Substitutions in an antibody Fv against a CENP-V/GFA domain-containing protein

The target was a CENP-V/GFA domain-containing protein from Pseudomonadota.

Target sequence: MKYQGSCHCGDISFTAEGELGSVMECNCSYCSRTGHQMWFIPRDKLDYALKGSLSTYRFNKHVIDHLFCARCGIGVFGMGKMPDGTPMAAINARCLDGVDLGAIKHTFYDGRSV

Starting Fv, with heavy and light chains each numbered sequentially: VH: EVQLQQSGAELVKPGASVKLSCTASGFKFTSTAIHWVKQRPEQGLEWIGRIQPRKGDTKYDPKFQGKATITADTSSNTAYLQLSSLTSEDTAVYYCARLVFEGYWGQGTTLTVSS VL: DIVLTQSQKFMSTSVGDRVSVTCKASQNVVIFLAWYQQKPGQSPKALIYSASSRGSGVPDRFTGSGSGTDFTLTISNVQSEDLAEYFCQQMLDEFTTFGGGTKLEIK

This is the structural model for those sequences.
């Protein structure tokens, strides 16, 4: 299924394609503040358009580049690699249009041990 | 459509080498890793290793270090598995595959090592 | 290395039944677990990836569940074409591994 999404102000818009079977929530220092609900897809299933600027945040071991709208501050997705080197995107499912996140399975990851 | 087309069956003698091929279509060859997996009835599925075709980076299971060599040719979208110093233990079906997200497997290549 | 254990090597069921195939990981793999179906004489086919995401064209009667170390593939309303071996696979780190497989027979 192909989903549409955006930041709050609309400067960043995107499409993400795949099965939204579950989202992952992480309790690491970054995710505990943002409340991201991550949906992992291949990088080539994410297309985005910019009317403004994306900013990048990296921390810890720099596993994921966290991208957020420079104007409204909303984190839309992250970018990284699967263990075999395949590029991937971690979509912030909170940014998807028409998705009932309450109806989707949530998996919790303890990110404080990294 | 994603396809991984593997080379045909091989019958080889002990001590020889063989090179198996896996040609990809329907996706960008340089944007994913290609894995090789060995299957024997009593041993199940055994991961051999993988290559990331863009830079040629490889990783092998320690059991296959020195036995297997994985290469890729980005101009032909083809990955290769070379097996050396063949013994009867190398008789198996060999698969190439994409193993992240929705996995896709080739049809398999049967290798028989027989004197 | 991460060991995946499928404790049931053989299972027998009837058309219309509900069966569950289990996979236990020796370490926390979060959600990075896939399920494959291999019918006799065929290559493996993706059923489930990322613990619960269904592959393209996979019937709704196949569901994946679990996270961490305990994972389940559930087949509801089993059909005769579900005669196959089922494998779990993890990709948490750079050394992927497979479960030993579970052969499902239909009476």
């Amino acid at each position: 299924m192909k989903y549409q999404g955006s930041c709050h102000c609309g400067d960043i818009s995107f499409t993400a394609e795949g099965e939204l079977g579950s989202v992952m929530e992480c309790n690491c220092s970054y995710c505990s503040r943002t409340g991201h609900q991550m949906w992992f897809i291949p990088r080539d299933k994410l297309d985005y358009a910019l009317k403004g600027s994306l900013s990048t945040y990296r921390f810890n071991k720099h596993v994921i580049d966290h991208l957020f709208c420079a104007r409204c501050g909303i984190g839309v997705f992250g970018m990284g690699k699967m263990p075999d080197g395949t590029p991937m995107a971690a979509i912030n499912a909170r940014c998807l249009d028409g998705v009932d996140l309450g109806a989707i399975k949530h998996t919790f990851y303890d990110g404080r041990s990294v | 459509e994603v396809q991984l087309q593997q080379s045909g069956a091989e019958l080889v003698k002990p001590g020889a080498s063989v090179k198996l091929s896996c040609t990809a279509s329907g996706f960008k060859f340089t944007s994913t890793a290609i894995h090789w997996v060995k299957q024997r009835p009593e041993q199940g599925l055994e991961w051999i290793g993988r290559i990331q075709p863009r830079k040629g980076d490889t990783k092998y299971d320690p059991k296959f270090q020195g036995k297997a060599t994985i290469t890729a040719d980005t101009s032909s979208n083809t990955a290769y598995l070379q097996l050396s110093s063949l013994t009867s233990e190398d008789t198996a079906v060999y698969y190439c595959a994409r193993l992240v997200f929705e996995g896709y497997w080739g049809q398999g290549t049967t290798l028989t090592v027989s004197s | 290395d991460i060991v995946l254990t499928q404790s049931q090597k053989f299972m027998s069921t009837s058309v219309g039944d509900r069966v569950s195939v289990t996979c236990k990981a020796s370490q926390n793999v979060v959600i990075f677990l896939a399920w494959y179906q291999q019918k006799p004489g065929q290559s493996p086919k993706a059923l489930i990836y990322s613990a619960s995401s269904r592959g393209s064209g996979v019937p709704d009667r196949f569901t994946g569940s679990g996270s961490g170390t305990d994972f389940t593939l559930t087949i509801s309303n089993v059909q005769s074409e579900d005669l196959a071996e089922y494998f779990c696979q993890q990709m948490l780190d750079e050394f992927t591994t497979f479960g030993g497989g579970t052969k499902l027979e239909i009476k």

All structures and binding effects described here were computed, and none was measured.

The first variant was light G55D + M91A. Light G55 had no stable target contact, and light M91 lay against target P83. Predicted affinity stayed about the same, so the starting design remained the running best. Light D55 found no partner and light A91 only grazed target M82 and P83, suggesting that the methionine's packing was dispensable.

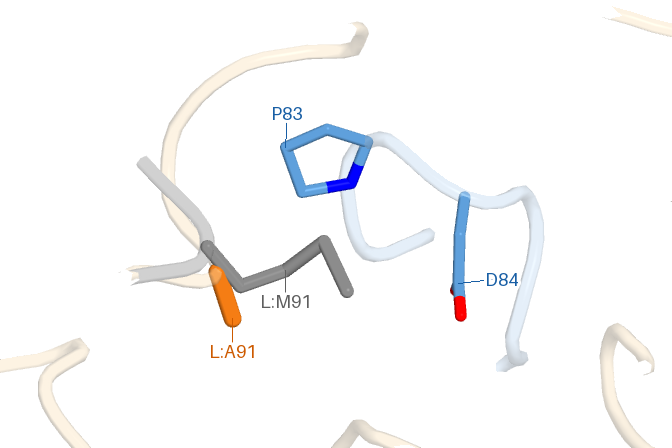
Light M91A beside target P83 and D84, with the old side chain gray, the new one orange and target residues blue. Throughout, dashed lines are the polar contacts of just the one model drawn; some don't hold up in repeat predictions, and the text doesn't count them.

In light S52V + L92F, the serine had hydrogen-bonded to target S22 and the leucine had skimmed target P83. This binder was predicted to outbind the running best and replaced it. Light V52 packed against target G21 and S22, while light F92 remained peripheral. A small nonpolar group may have suited that loop better than a hydroxyl, though neither substitution was tried alone.

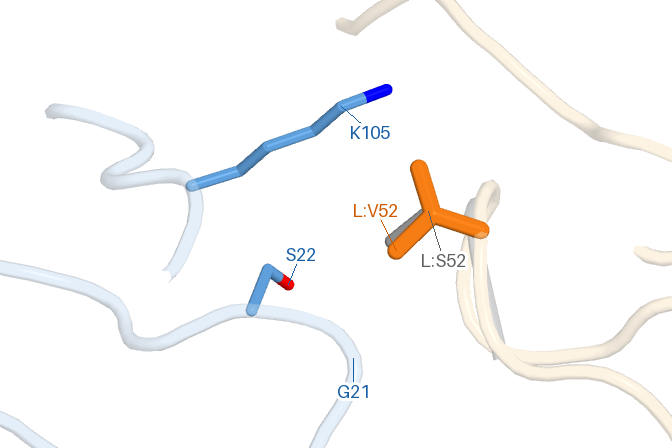
Light S52V with target G21, S22 and K105.

Heavy A33P + light D93N changed an alanine that packed on target D84 and made a backbone hydrogen bond to target T86, along with an aspartate that brushed target P83. It came out roughly level with the running best in the prediction and was not kept. Heavy P33 packed along target D84, G85 and T86, perhaps offsetting the backbone bond that proline cannot donate. Light N93 stayed marginal.

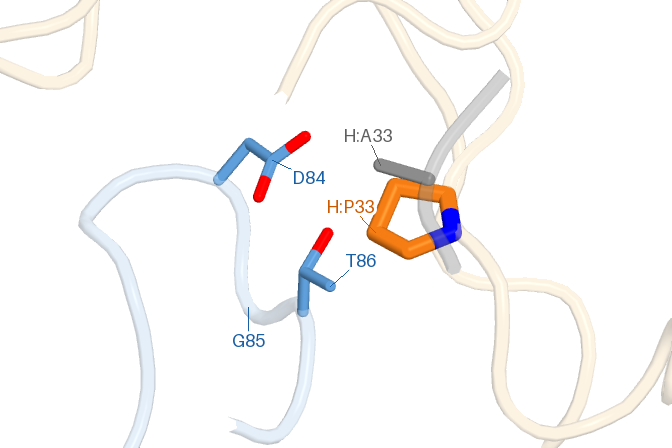
Heavy A33P with target D84, G85 and T86.

Heavy R50S + light Y49R replaced an arginine resting on target D84 and a framework tyrosine hydrogen-bonded to the backbone of target E19. The computed verdict was a large impairment, and the pair was dropped. Neither new residue held a steady contact, and light S53 stopped packing on target E19. Either lost support could have been responsible.

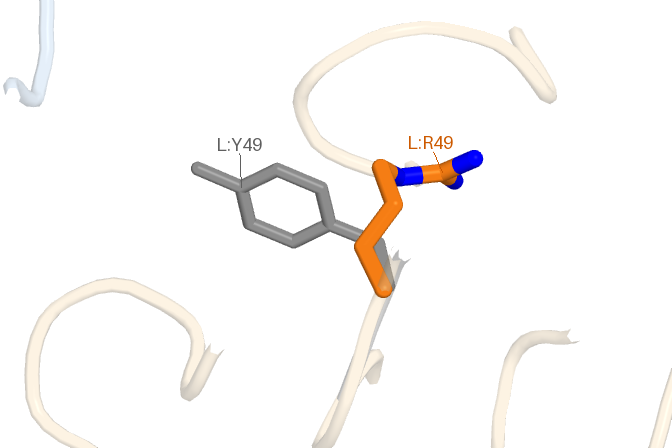
Light Y49R, with the old binder laid onto the new pose and no target residue close enough to draw.

Next came heavy F101H + light F32M. Heavy F101 had nestled among target F40, I41, P42, M82 and M88, and light F32 had packed on target M82. The binder was expected to attach far less firmly and was set aside. Light M32 still reached target M82, but heavy H101 kept only target I41 and P42. The smaller, more polar ring probably covered this hydrophobic patch poorly.

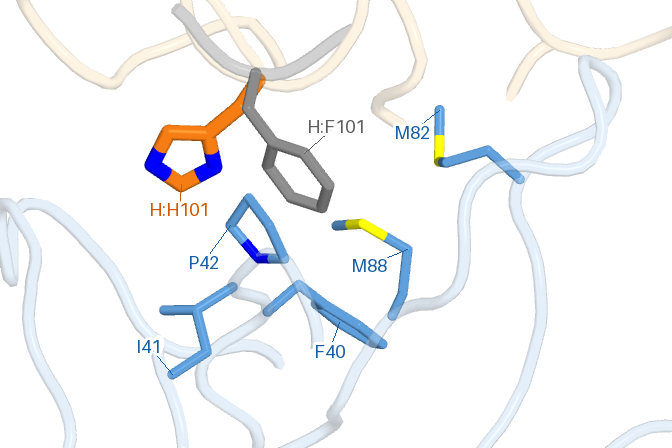
Heavy F101H with target F40, I41, P42, M82 and M88.

Heavy F101D + light D93E altered the same phenylalanine and the aspartate at the edge of target P83. Predicted binding fell steeply, and the running best stood. The complex could not be modelled reliably, so no new contacts could be read. The cost of burying a carboxylate among nonpolar side chains was a plausible cause.

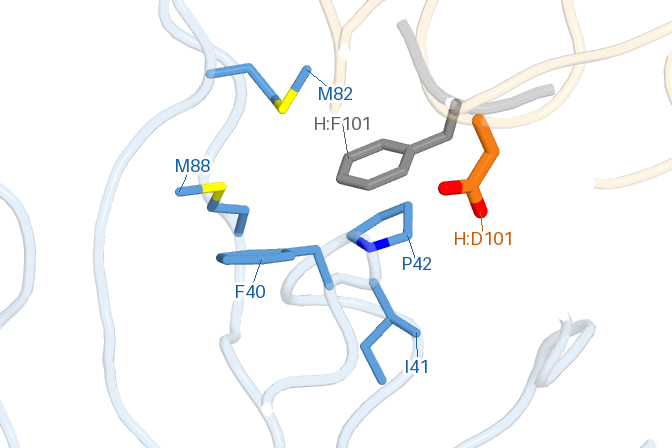
Heavy F101D with target F40, I41, P42, M82 and M88.

In heavy S31E + light F32W, the serine had lightly touched target D44, T86 and P87, and the phenylalanine had rested on target M82. Predicted affinity rose, and this became the running best. Light W32 spanned target F40 as well as M82, whereas heavy E31 sat near the like charge of target D44. The larger ring was therefore the likelier source of the gain, although the two were not separated.

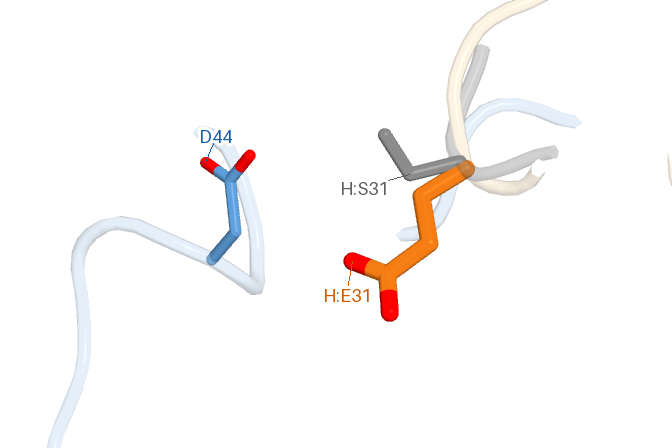
Heavy S31E with target D44.

Heavy F101L + light D93E again changed the ring in the hydrophobic patch and the aspartate bordering target P83. The binder was predicted to underperform the running best by a wide margin and was discarded. Heavy L101 retained target I41, P42 and M82 but missed F40 and M88, while light E93 remained at the fringe. Hydrophobicity apparently did not suffice without the reach of phenylalanine.

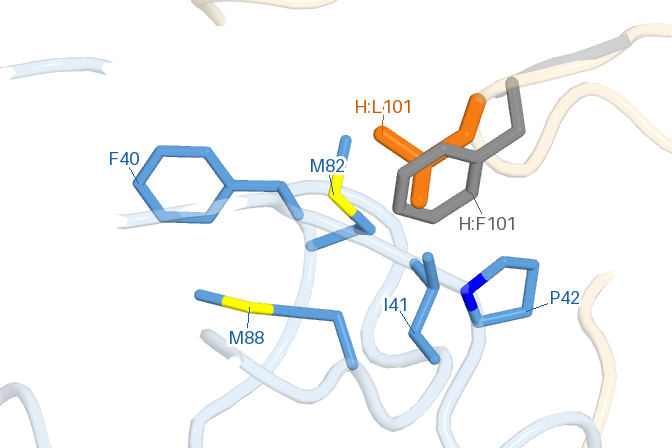
Heavy F101L with target F40, I41, P42, M82 and M88.

Heavy A33K + light Y49K replaced the alanine against target D84 and T86 and the tyrosine, which in this running best only grazed target E19. The variant came out far behind in the prediction and was not adopted. Its pose was too uncertain to interpret. Crowding at heavy 33 or loss of the tyrosine might have outweighed any attraction between the lysines and nearby acidic target residues.

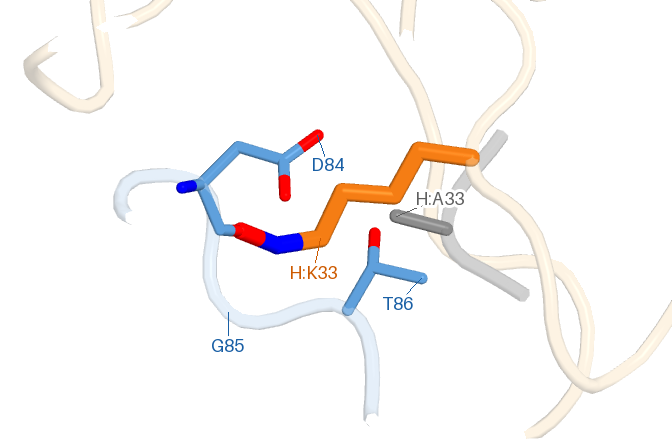
Heavy A33K with target D84, G85 and T86.

Heavy F101P + light F92W changed the phenylalanine in the hydrophobic patch and the one skimming target P83. The computed result was a severe impairment, leaving the running best in place. Heavy P101 packed only on target P42, and light W92 merely brushed target P83 and Y109. Proline probably left most of the patch uncovered and may also have constrained heavy CDR3.

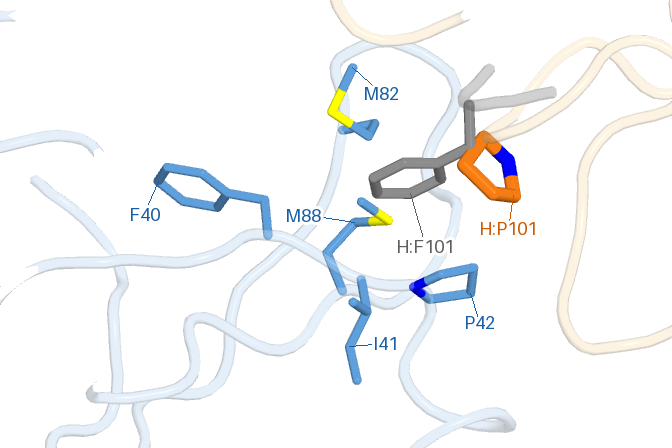
Heavy F101P with target F40, I41, P42, M82 and M88.

In light V52I + D93T, the valine had packed on target G21, S22 and K105, and the aspartate had made glancing contact with target P83. The binder was expected to attach about as firmly as before, and neither substitution was carried forward. Both new residues repeated the old contacts, so the extra carbon at light 52 seemed to add little.

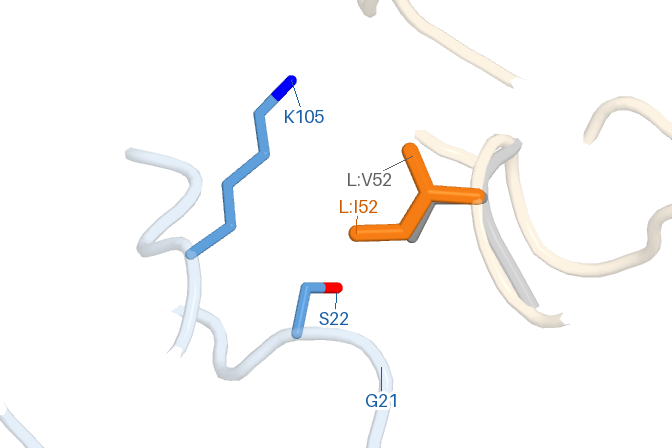
Light V52I with target G21, S22 and K105.

Light Y49L + R54K changed two residues then in only faint contact with target E19. Predicted binding dropped sharply, and the pair was rejected. Light L49 had no lasting contact and light K54 stayed marginal, while light V52 lost its packing on target G21 and light S53 on target E19. The old residues' slight contacts did not explain so large a loss, but the tyrosine may have helped position light CDR2.

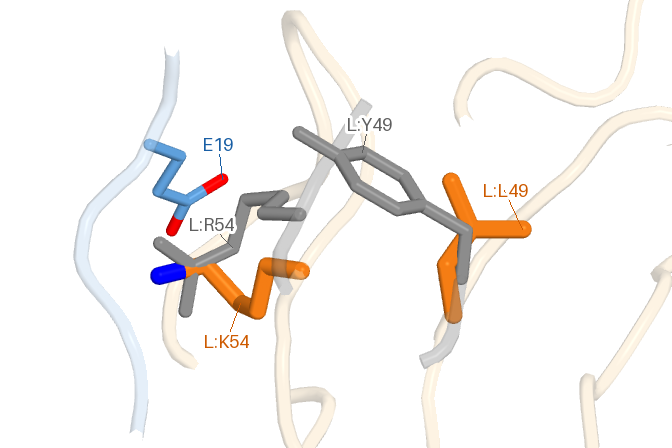
Light Y49L + R54K with target E19.

In light M91Q + D93S, the methionine had by then only grazed target M82 and P83, and the aspartate target P83. Predicted affinity went up, making this the running best. The new residues touched the target just as lightly, but neighboring light E94 now packed on target P83. A small adjustment of light CDR3 was one possible reason. Charge removal alone seemed insufficient, since the variants with light D93N and D93T had come out level.

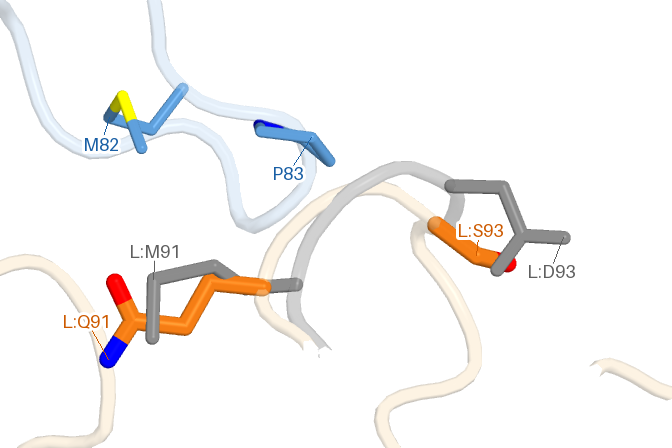
Light M91Q + D93S with target M82 and P83.

Heavy R50K + F101Y replaced an arginine now barely reaching target D84 and the phenylalanine in the hydrophobic patch. This binder was predicted to fall far short of the running best and was not retained. Heavy K50 skimmed target P83 and D84. Heavy Y101 gained a hydrogen bond to the backbone of target I41 and kept most of the packing, but lost target F40. Heavy H35 also let go of target D84, and heavy A33 lost its bond to target T86. Accommodating the hydroxyl may have shifted the heavy chain, though the lysine could also have contributed.

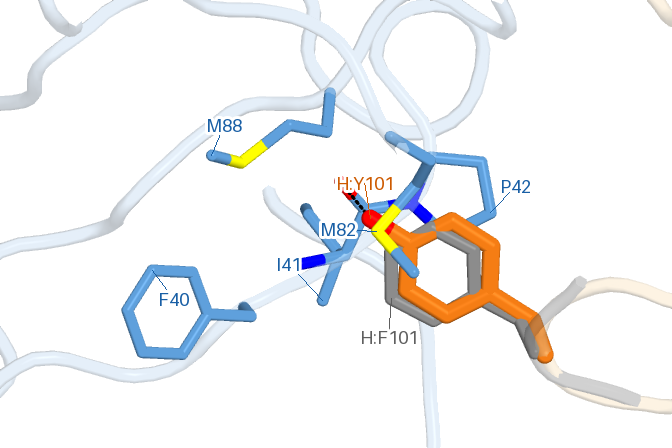
Heavy F101Y with target F40, I41, P42, M82 and M88.

In light Y49L + S53L, both original residues had hydrogen-bonded to the backbone of target E19, and the serine had also packed against that residue. The variant came out well behind the running best in the prediction, by a large margin, and was dropped. Light L49 made no stable contact, light L53 packed on target G21 and S22 instead, and light V52 lost target G21. The new nonpolar contact apparently could not replace the hydrogen bonds.

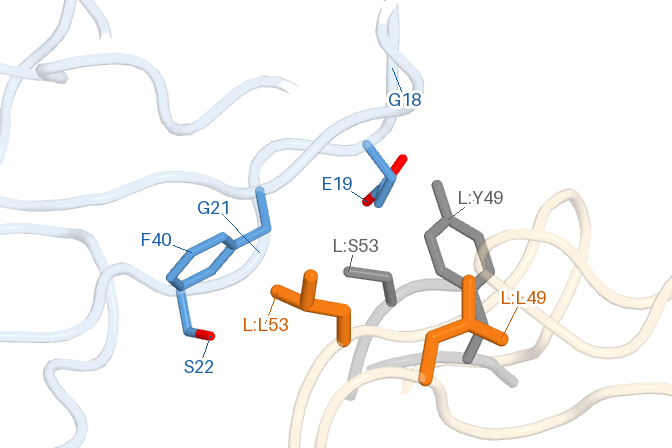
Light S53L + Y49L with target G18, E19, G21, S22 and F40.

The overall best design carried heavy S31E and light F32W + S52V + M91Q + L92F + D93S. It was predicted to bind far better than the starting design, with a confidently modelled interface.

Final sequence: VH: EVQLQQSGAELVKPGASVKLSCTASGFKFTETAIHWVKQRPEQGLEWIGRIQPRKGDTKYDPKFQGKATITADTSSNTAYLQLSSLTSEDTAVYYCARLVFEGYWGQGTTLTVSS VL: DIVLTQSQKFMSTSVGDRVSVTCKASQNVVIWLAWYQQKPGQSPKALIYSAVSRGSGVPDRFTGSGSGTDFTLTISNVQSEDLAEYFCQQQFSEFTTFGGGTKLEIK

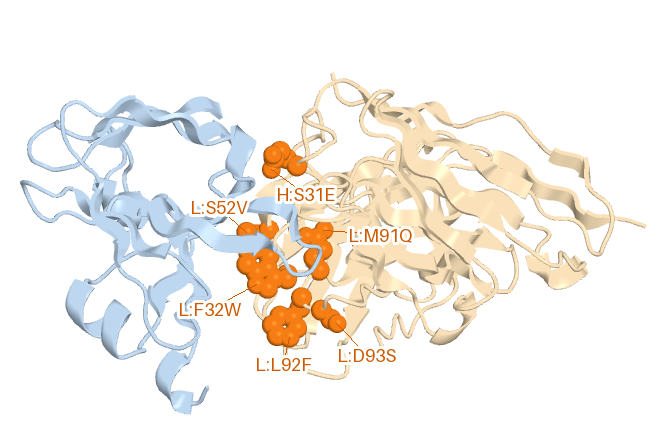
The whole final complex, with the target pale blue, the binder pale orange and side chains that differ from the start shown as orange spheres.

Above all, the predictions favored phenylalanine at heavy 101, covering target F40, I41, P42, M82 and M88, with tryptophan at light 32 against the same patch. Every variant with histidine, aspartate, leucine, proline or tyrosine at heavy 101 fared far worse, although each carried another substitution. Around target D84 and T86, the favored design kept a small residue at heavy 33, hydrogen bonds from heavy H35 and Q52, and nonpolar packing from heavy V100. Light V30 and I31 covered target Y109, T107 and M24.

Along target E19 to S22, the predictions favored tyrosine at light 49 and serine at light 53 for backbone hydrogen bonds, with valine or isoleucine at light 52. Light 91 to 93, beside target P83, were more tolerant, and the best combination had polar, uncharged residues flanking a phenylalanine. The results argued against replacing heavy F101 or light Y49 and, less certainly, against changing heavy R50 or placing lysine at heavy 33.